The binder covers a surface made largely of loops on an AAA family ATPase from Chloroflexota, with a strand residue and a few helical residues completing the site. The surface mixes charged side chains with aromatic and aliphatic ones, and the 92-residue minibinder meets it with its second and third helices.

Target sequence, possibly one domain of the protein: MDSPLISIVGPCSAGKSELARRLRAVGYRVKEVRQEHSGIPTLWRRFSSPDCLIYLDVDLQSAAQREGLEKPSSWWVEEREVRLVHAREHADLYIDTSALTPAEIFERALEFLDTEVTERNKKFHHRGH

Starting binder sequence: GARALRESILELIAIQRAAGNAVAVDVLREFLAIFEAQRAAYAARTGDPDGLSPESYERLVRGFFDIFHMIYPDEDDPEGRRLRRRYRRRLQ

In silico complex, binder last:
């Protein structure tokens, strides 16, 4: 009866590490996946089978600003559309973090996870007739 | 360079195989195939059989460390710290 495994994927500067830290502080098992460079779109599920996948996105301009760059890196589009697309398509929760604070990202994740835990309990109880 | 990256990928595969980590071996073999495809394309374009463009090298090194982090996610793991230091020095 392990607690659910939450995996977090997304481009650099989307806030993965801070969300992971906050979720761990309230007792979730969390894995931060660094997937943007390997060329293996399924990396997020190769070493574990997460119970919930959270995709954190950030628009290119916001990412550049967070990195202290005048403009986005030329290859960030390829990272998003090729290297991260599988994870984005399979995400249980998608959050565009561009206009959100770390606290707002955390609150959205908590709200979803509370609902997800409730729905898993309803399915398990229902199937257990 | 490219030779050092290839040697590092092969070394890490051997380490994971000896440790019985079949998942890591499979993932690293997929990555090696990606590396070799990019090296082969560079060789076809330039005639240099052992090189990579600087951009491809930088991206592949980042990809190597992405996979490394999945294999050794705990920063306090002594083996992970030792290997990470080795590869950072070798691949800089």
């Amino acid at each position: 009866m392990d607690s659910p495994l939450i995996s977090i994927v997304g481009p650099c500067s989307a806030g993965k590490s801070e969300l992971a830290r906050r979720l761990r502080a309230v007792g979730y098992r969390v894995k931060e996946v660094r997937q943007e460079h390997s060329g293996i779109p399924t990396l997020w599920r190769r070493f574990s089978s997460p119970d919930c996948l959270i995709y954190l996105d950030v628009d290119l301009q916001s990412a550049a600003q967070r990195e202290g760059l005048e403009k986005p890196s030329s290859w960030w589009v390829e990272e998003r559309e090729v290297r991260l697309v599988h994870a984005r398509e399979h995400a249980d929760l998608y959050i565009d973090t561009s206009a959100l604070t770390p606290a707002e990202i955390f609150e959205r994740a908590l709200e979803f996870l509370d609902t997800e835990v409730t729905e898993r309990n309803k399915k398990f109880h229902h199937r257990g007739h | 360079g490219a030779r050092a990256l290839r040697e590092s990928i092969l070394e890490l595969i051997a380490i994971q195989r000896a440790a019985g980590n079949a998942v890591a071996v499979d993932v690293l073999r997929e990555f090696l195939a990606i590396f070799e495809a990019q090296r082969a394309a560079y060789a076809a374009r330039t005639g240099d059989p052992d090189g990579l463009s600087p951009e491809s090298y930088e991206r592949l090194v980042r990809g190597f460390f992405d996979i490394f982090h999945m294999i050794y996610p705990d920063e306090d793991d002594p083996e992970g710290r030792r290997l990470r230091r080795r590869y950072r020095r070798r691949l800089q």

Structures and outcomes are computed rather than measured, with each effect resting on a structure prediction model's interface score. Each design is made from and compared with the reference, the best design so far, which at first is the starting binder.

## Design 1: Glu30Lys and Glu55Gln

Glu30Lys with Glu55Gln is far inferior by the score. In the reference, binder Glu30 on helix 2 forms a salt bridge with target Arg46, while Glu55 on helix 3 only grazes target Trp75. The variant cannot be placed reliably, so its contacts are unknown. Repulsion between the new lysine and the target arginine is a plausible cause, although the two substitutions are not separated.

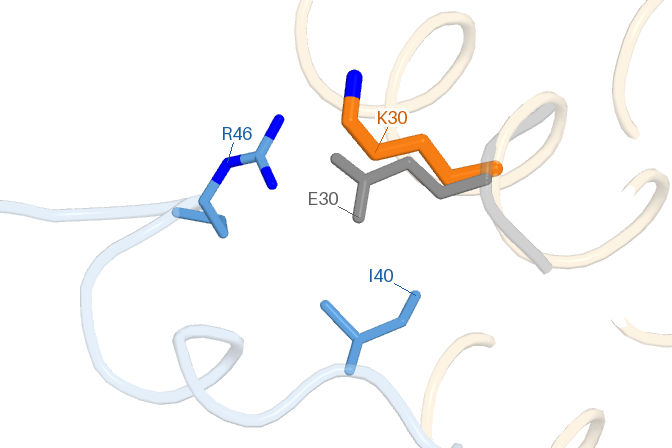
Glu30Lys beside target Ile40 and Arg46, with the old side chain gray, the new one orange and target residues blue. Dashes in these pictures mark polar contacts in a single prediction; the text goes by what most predictions agree on, which may be fewer bonds.

## Design 2: Asp26Tyr and Ile34Val

Two helix 2 substitutions, Asp26Tyr and Ile34Val, give a much inferior score. Beforehand, binder Asp26 brushes target Arg46 and binder Ile34 rests on target Gly39; afterwards, no dependable binding arrangement emerges. Removing an acid near the arginine could matter, as could shortening a side chain that reaches a glycine, which has no side chain to fill the gap.

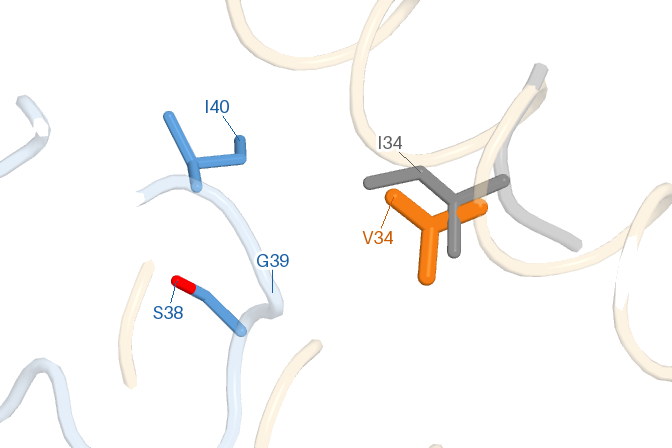
Ile34Val opposite target Ser38, Gly39 and Ile40.

## Design 3: Glu30Gln and Glu55Leu

The design carrying Glu30Gln and Glu55Leu is inferior to the reference. Binder Gln30 touches target Ile40 and replaces the salt bridge to target Arg46 with a hydrogen bond, while binder Leu55 finds no lasting partner. Binder Asp26 picks up a salt bridge to that arginine, apparently without making up the loss. This suggests a preference for negative charge at position 30 itself, though the leucine may contribute.

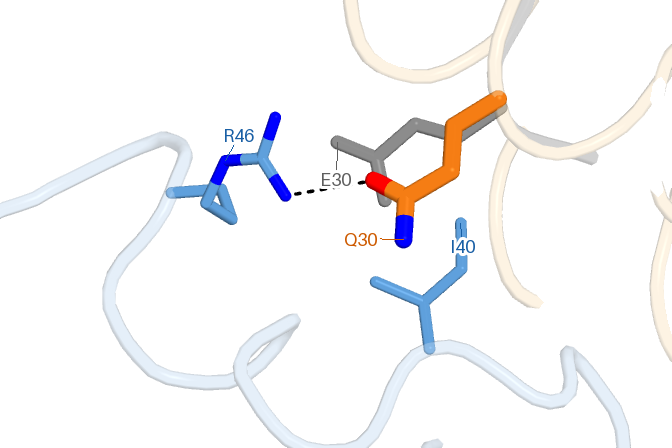
Glu30Gln with target Ile40 and Arg46.

## Design 4: Arg62Ala and Ile67Val

Arg62Ala and Ile67Val, both on helix 3, leave the score about level. Binder Ala62 still meets target His37. Binder Ile67 lies against target Ser38, whereas the valine only skims that serine and target Ile40. The trimmed atoms seem to add little, and the reference stays.

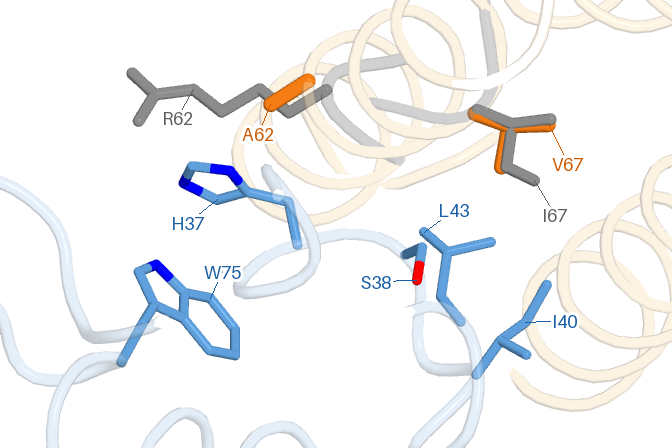
Ile67Val and Arg62Ala among target His37, Ser38, Ile40, Leu43 and Trp75.

## Design 5: Glu30Asp and Arg59Tyr

Combining Glu30Asp with Arg59Tyr is inferior by the score. Binder Asp30 keeps the salt bridge to target Arg46. On helix 3, binder Arg59 lies against target Trp75 and pairs with target Glu78; the tyrosine keeps the tryptophan contact but trades the charge pair for contact with target His37 and a hydrogen bond to target Glu79. Either the shorter acid or the bulky ring may fit less well.

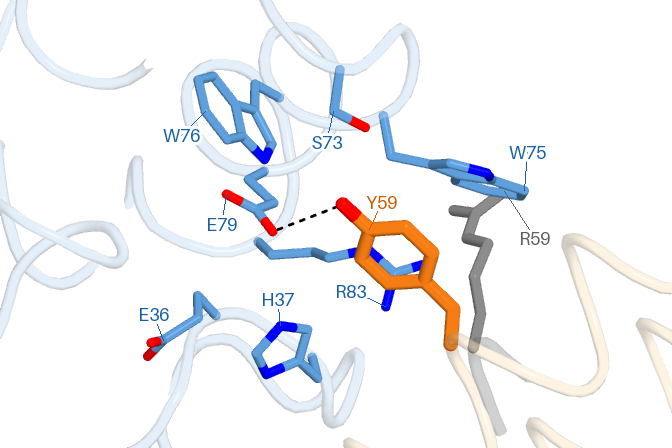
Arg59Tyr with nearby target residues, including His37, Trp75, Glu79 and Arg83.

## Design 6: Arg59Gln

Arg59Gln alone scores on a par with the reference and is not kept. Binder Gln59 stays against target Trp75, losing both the salt bridge to target Glu78 and the like-charge approach to target Arg83. The lost attraction and relieved repulsion may roughly cancel.

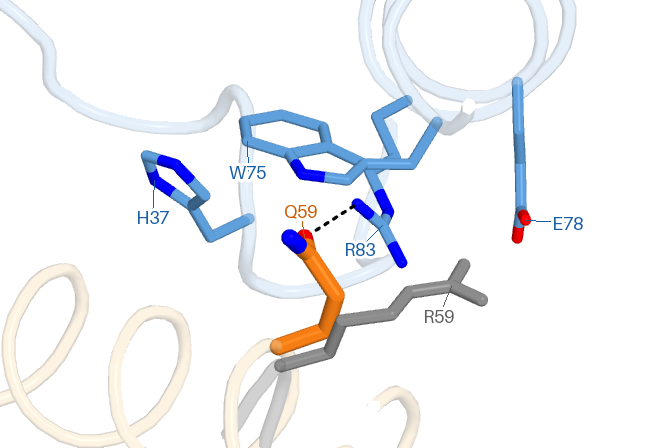
Arg59Gln near target His37, Trp75, Glu78 and Arg83.

## Design 7: Met70Glu

Met70Glu, on helix 3, is far superior by the score. Binder Met70 sits against target Val33, Leu43 and Phe47. Glutamate gives up the valine contact, keeps the other two and adds a salt bridge to target Lys31. It probably suits this spot because its methylene groups can lie along the hydrophobic residues while its carboxylate reaches the lysine. This design becomes the reference.

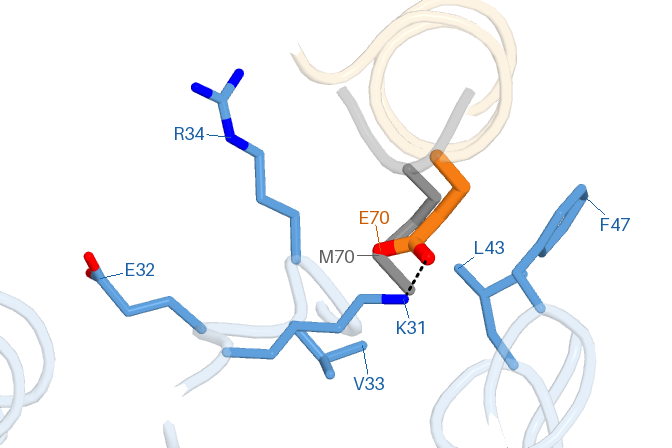
Met70Glu facing target residues that include Lys31, Val33, Leu43 and Phe47.

## Design 8: Arg62Lys

With Arg62Lys, the score is essentially unchanged from the new reference. Binder Lys62 leans on target His37 as the arginine does. One long, positive side chain appears to serve as well as the other, and arginine is retained.

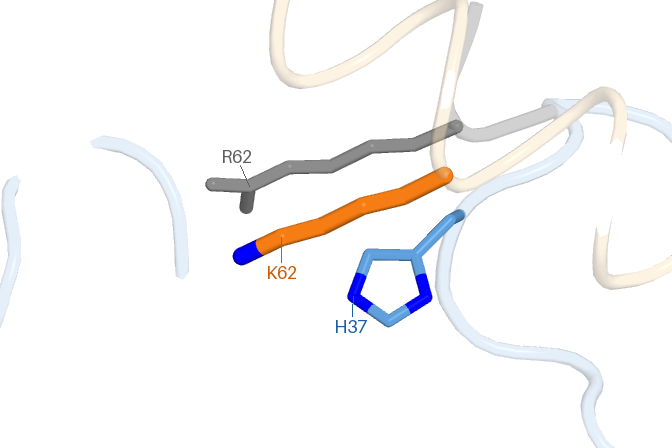
Arg62Lys next to target His37.

## Design 9: Glu30Met and Glu70Asp

Glu30Met together with Glu70Asp proves far inferior. Binder Met30 touches target Ile40 and Arg46 but cannot form a salt bridge. Binder Asp70 still pairs with target Lys31 and meets target Phe47, but no longer reaches target Leu43. The drop may reflect lost charge at one position, lost reach at the other, or both.

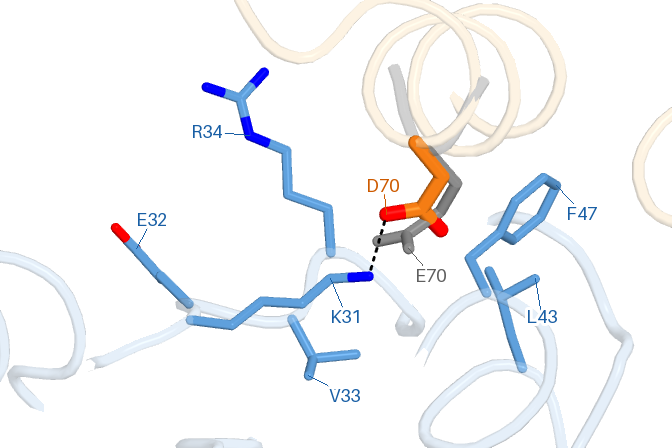
Glu70Asp amid target residues including Lys31, Leu43 and Phe47.

## Design 10: Glu70Ser

By the score, Glu70Ser is inferior. Binder Ser70 keeps contact with target Phe47 but loses target Lys31 and Leu43. A new hydrogen bond from binder Asp66 to the backbone of target Glu36 evidently does not compensate. This single substitution supports the value of a longer, acidic side chain at position 70.

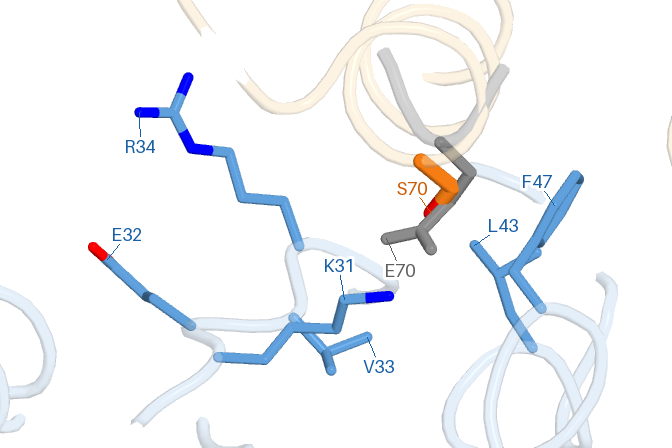
Glu70Ser with target Lys31, Leu43, Phe47 and their neighbours.

## Design 11: Glu30Asp and Asp66Tyr

Pairing Glu30Asp with Asp66Tyr yields an inferior design. Binder Asp30 again pairs with target Arg46. On helix 3, binder Asp66 touches target Arg34 and hydrogen bonds to the side chain and backbone of target His37. Tyrosine leaves the histidine, bonds to the arginine's backbone and reaches target Leu43. Binder Ala24, Phe31 and His69 lose contacts, while binder Ile34 gains target Ile40. The ring may shift the fit, but the shorter acid could also be responsible.

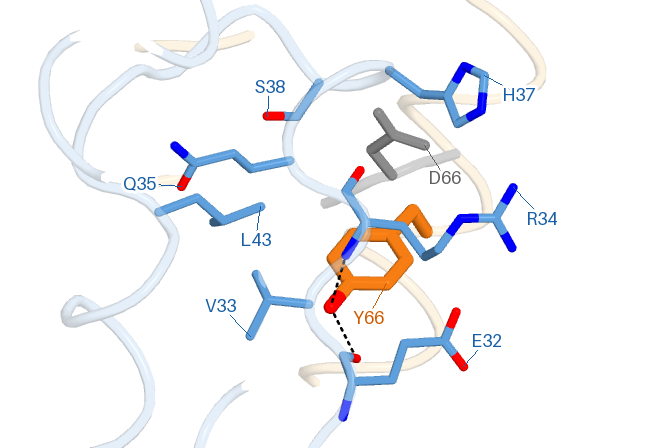
Asp66Tyr beside target residues including Arg34, His37, Ser38 and Leu43.

## Design 12: Arg62Ala

On its own, Arg62Ala is comparable to the reference and is not adopted. Alanine preserves the contact with target His37, and binder Arg59 no longer sits close to target Arg83. Neither length nor positive charge appears necessary at binder position 62.

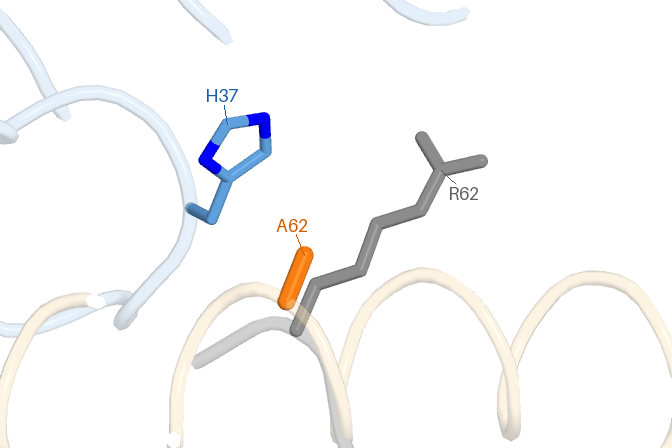
Arg62Ala alongside target His37.

## Design 13: Ile71Tyr

Ile71Tyr, on helix 3, makes the design far inferior by the score. Both side chains contact target Phe47, but the surroundings change: binder Ala24 loses that phenylalanine, binder Arg59 loses its salt bridge to target Glu78, and binder Ile67 gains target Ile40. Such scattered changes suggest that the larger ring nudges the whole binder into a poorer fit.

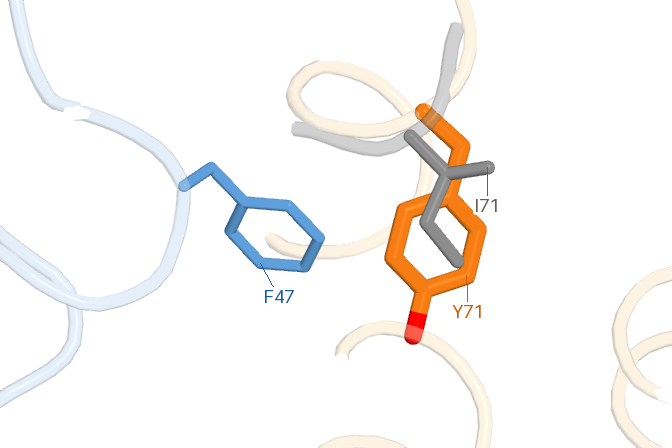
Ile71Tyr against target Phe47.

## Design 14: Phe31Thr and Asp66Leu

The combination of Phe31Thr and Asp66Leu is superior by the score. On helix 2, binder Phe31 rests on target Ser38, whereas threonine just brushes target Ile40. Binder Leu66 gives up the hydrogen bonds to target His37 but nestles against target Arg34, His37, Ser38 and Leu43, and removes a negative charge near target Glu36. Binder Ala24, Ile67 and His69 lose contacts.

Broader packing and less repulsion at position 66 could explain the gain, although removing the phenyl ring may also help. Both substitutions join Glu70 in the new reference.

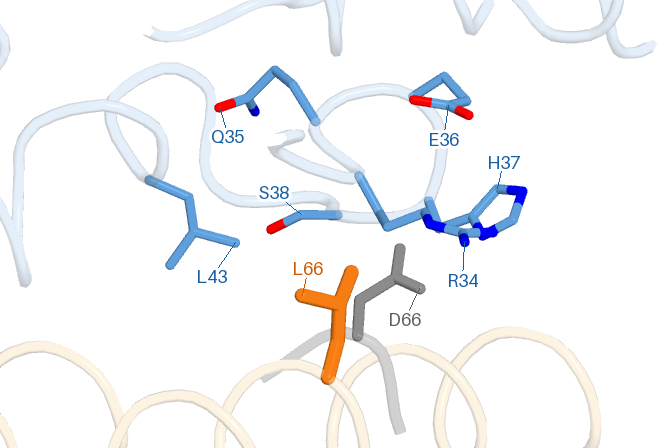
Asp66Leu among target Arg34, Gln35, Glu36, His37, Ser38 and Leu43.

## Design 15: Arg59Glu and Ile71Val

Arg59Glu with Ile71Val makes no clear difference to the score, so the reference stands. Binder Glu59 remains on target Trp75 and changes salt bridge partner from target Glu78 to target Arg83. Having both charges nearby probably lets the target accept either sign. Binder Val71 maintains the contact with target Phe47.

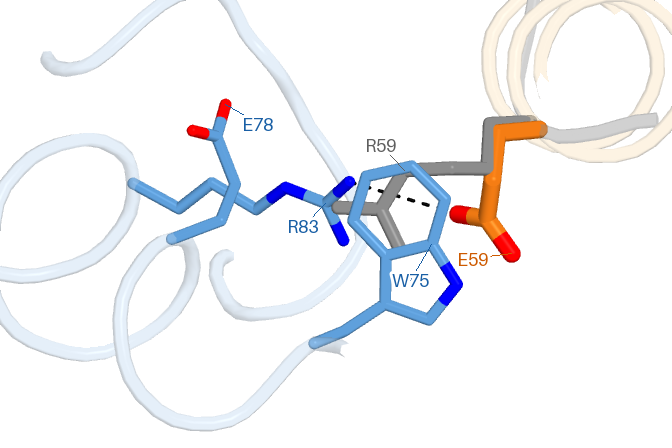
Arg59Glu with target Trp75, Glu78 and Arg83.

## Design 16: Glu30Gln and Glu70Asp

Glu30Gln plus Glu70Asp is far inferior to the reference. Binder Gln30 keeps contact with target Ile40 but loses the salt bridge to target Arg46, which now meets binder Asp26 and Val23. Binder Asp70 retains both of the glutamate's partners, target Lys31 and Phe47. The contacts point toward position 30, though a cost from shortening the acid at position 70 cannot be excluded.

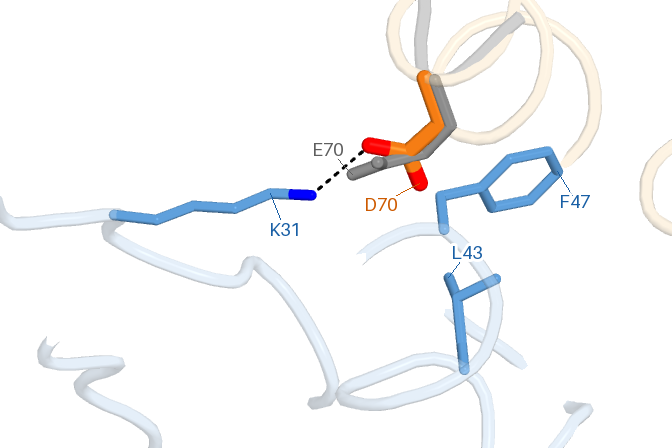
Glu70Asp near target Lys31, Leu43 and Phe47.

## Design 17: Val23Thr and Val27Gln

Introducing Val23Thr and Val27Gln on helix 2 gives a greatly inferior score. In the reference, both binder valines press against target Phe47, and Val27 also meets target Arg46. The variant has no trustworthy predicted placement. More polar side chains probably cover the aromatic ring poorly, but the share of each substitution is unknown.

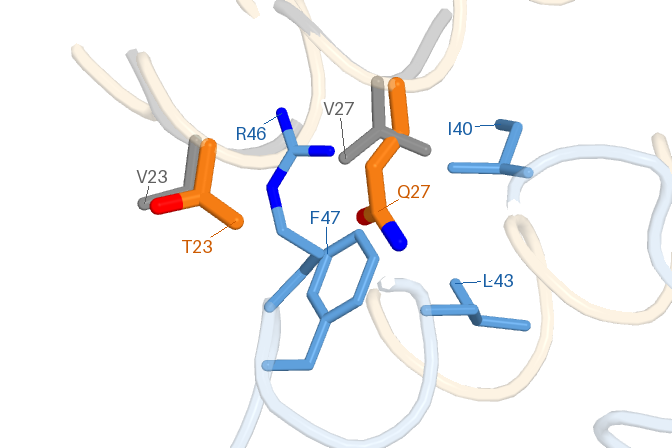
Val27Gln and Val23Thr, laid onto the reference's pose, with target Ile40, Leu43, Arg46 and Phe47.

## Design 18: Glu55Asp and Ile71Val

Glu55Asp and Ile71Val together score about the same as the reference and are not carried forward. Binder Asp55 touches target Trp75, where the glutamate has no persistent contact, and binder Val71 again stays on target Phe47. The added contact brings no evident benefit.

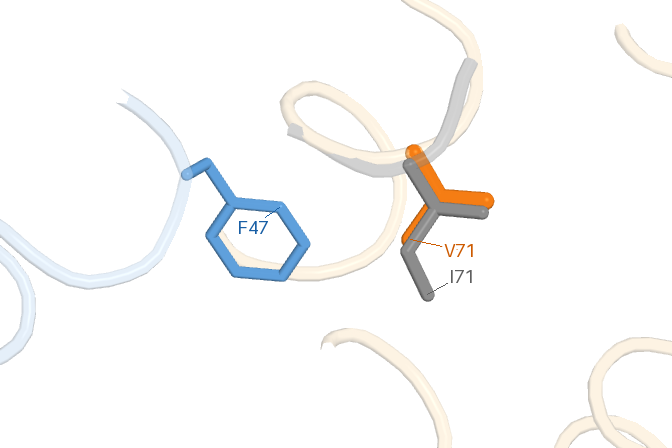
Ile71Val beside target Phe47.

## The final design and what the target wants

Design 14 is the best overall. It carries Phe31Thr, Asp66Leu and Met70Glu, is far superior to the starting binder by the score, and has a confidently predicted interface.

Final binder sequence: GARALRESILELIAIQRAAGNAVAVDVLRETLAIFEAQRAAYAARTGDPDGLSPESYERLVRGFFLIFHEIYPDEDDPEGRRLRRRYRRRLQ

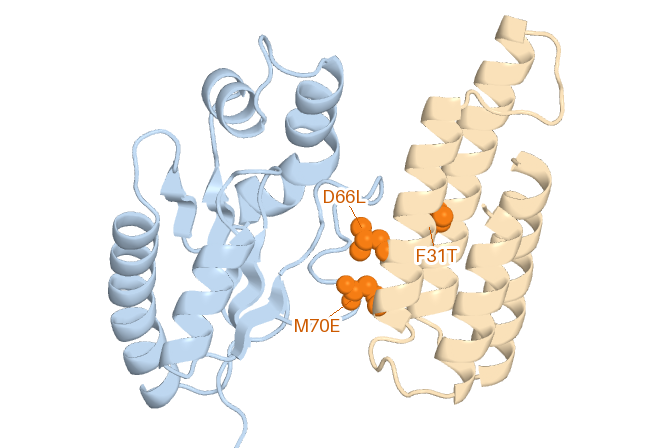
The whole final complex, with the target pale blue, the binder pale orange and the side chains that differ from the start as orange spheres.

The predictions favor two binder glutamates flanking a hydrophobic patch. Glu70 pairs with target Lys31 and is the only gain traced to a single substitution. Glu30 pairs with target Arg46, and every design that replaces it is inferior, though always with a second substitution present. Compact aliphatic side chains at binder positions 23, 27 and 71 cover target Phe47, with isoleucine or valine apparently acceptable at 71. Along the target loop from Arg34 to Leu43, the favored design has leucine at binder position 66 together with threonine at 31, and keeps binder Ile34 against target Gly39.

Other binder positions are more permissive. Position 62 accepts arginine, lysine or alanine, and position 59 stays on target Trp75 as arginine, glutamine or glutamate with little change in score. The predictions disfavor designs that reverse, remove or shorten the acid at 30, remove or shorten the acid at 70, make 23 and 27 polar together, or put a bulky tyrosine at 71.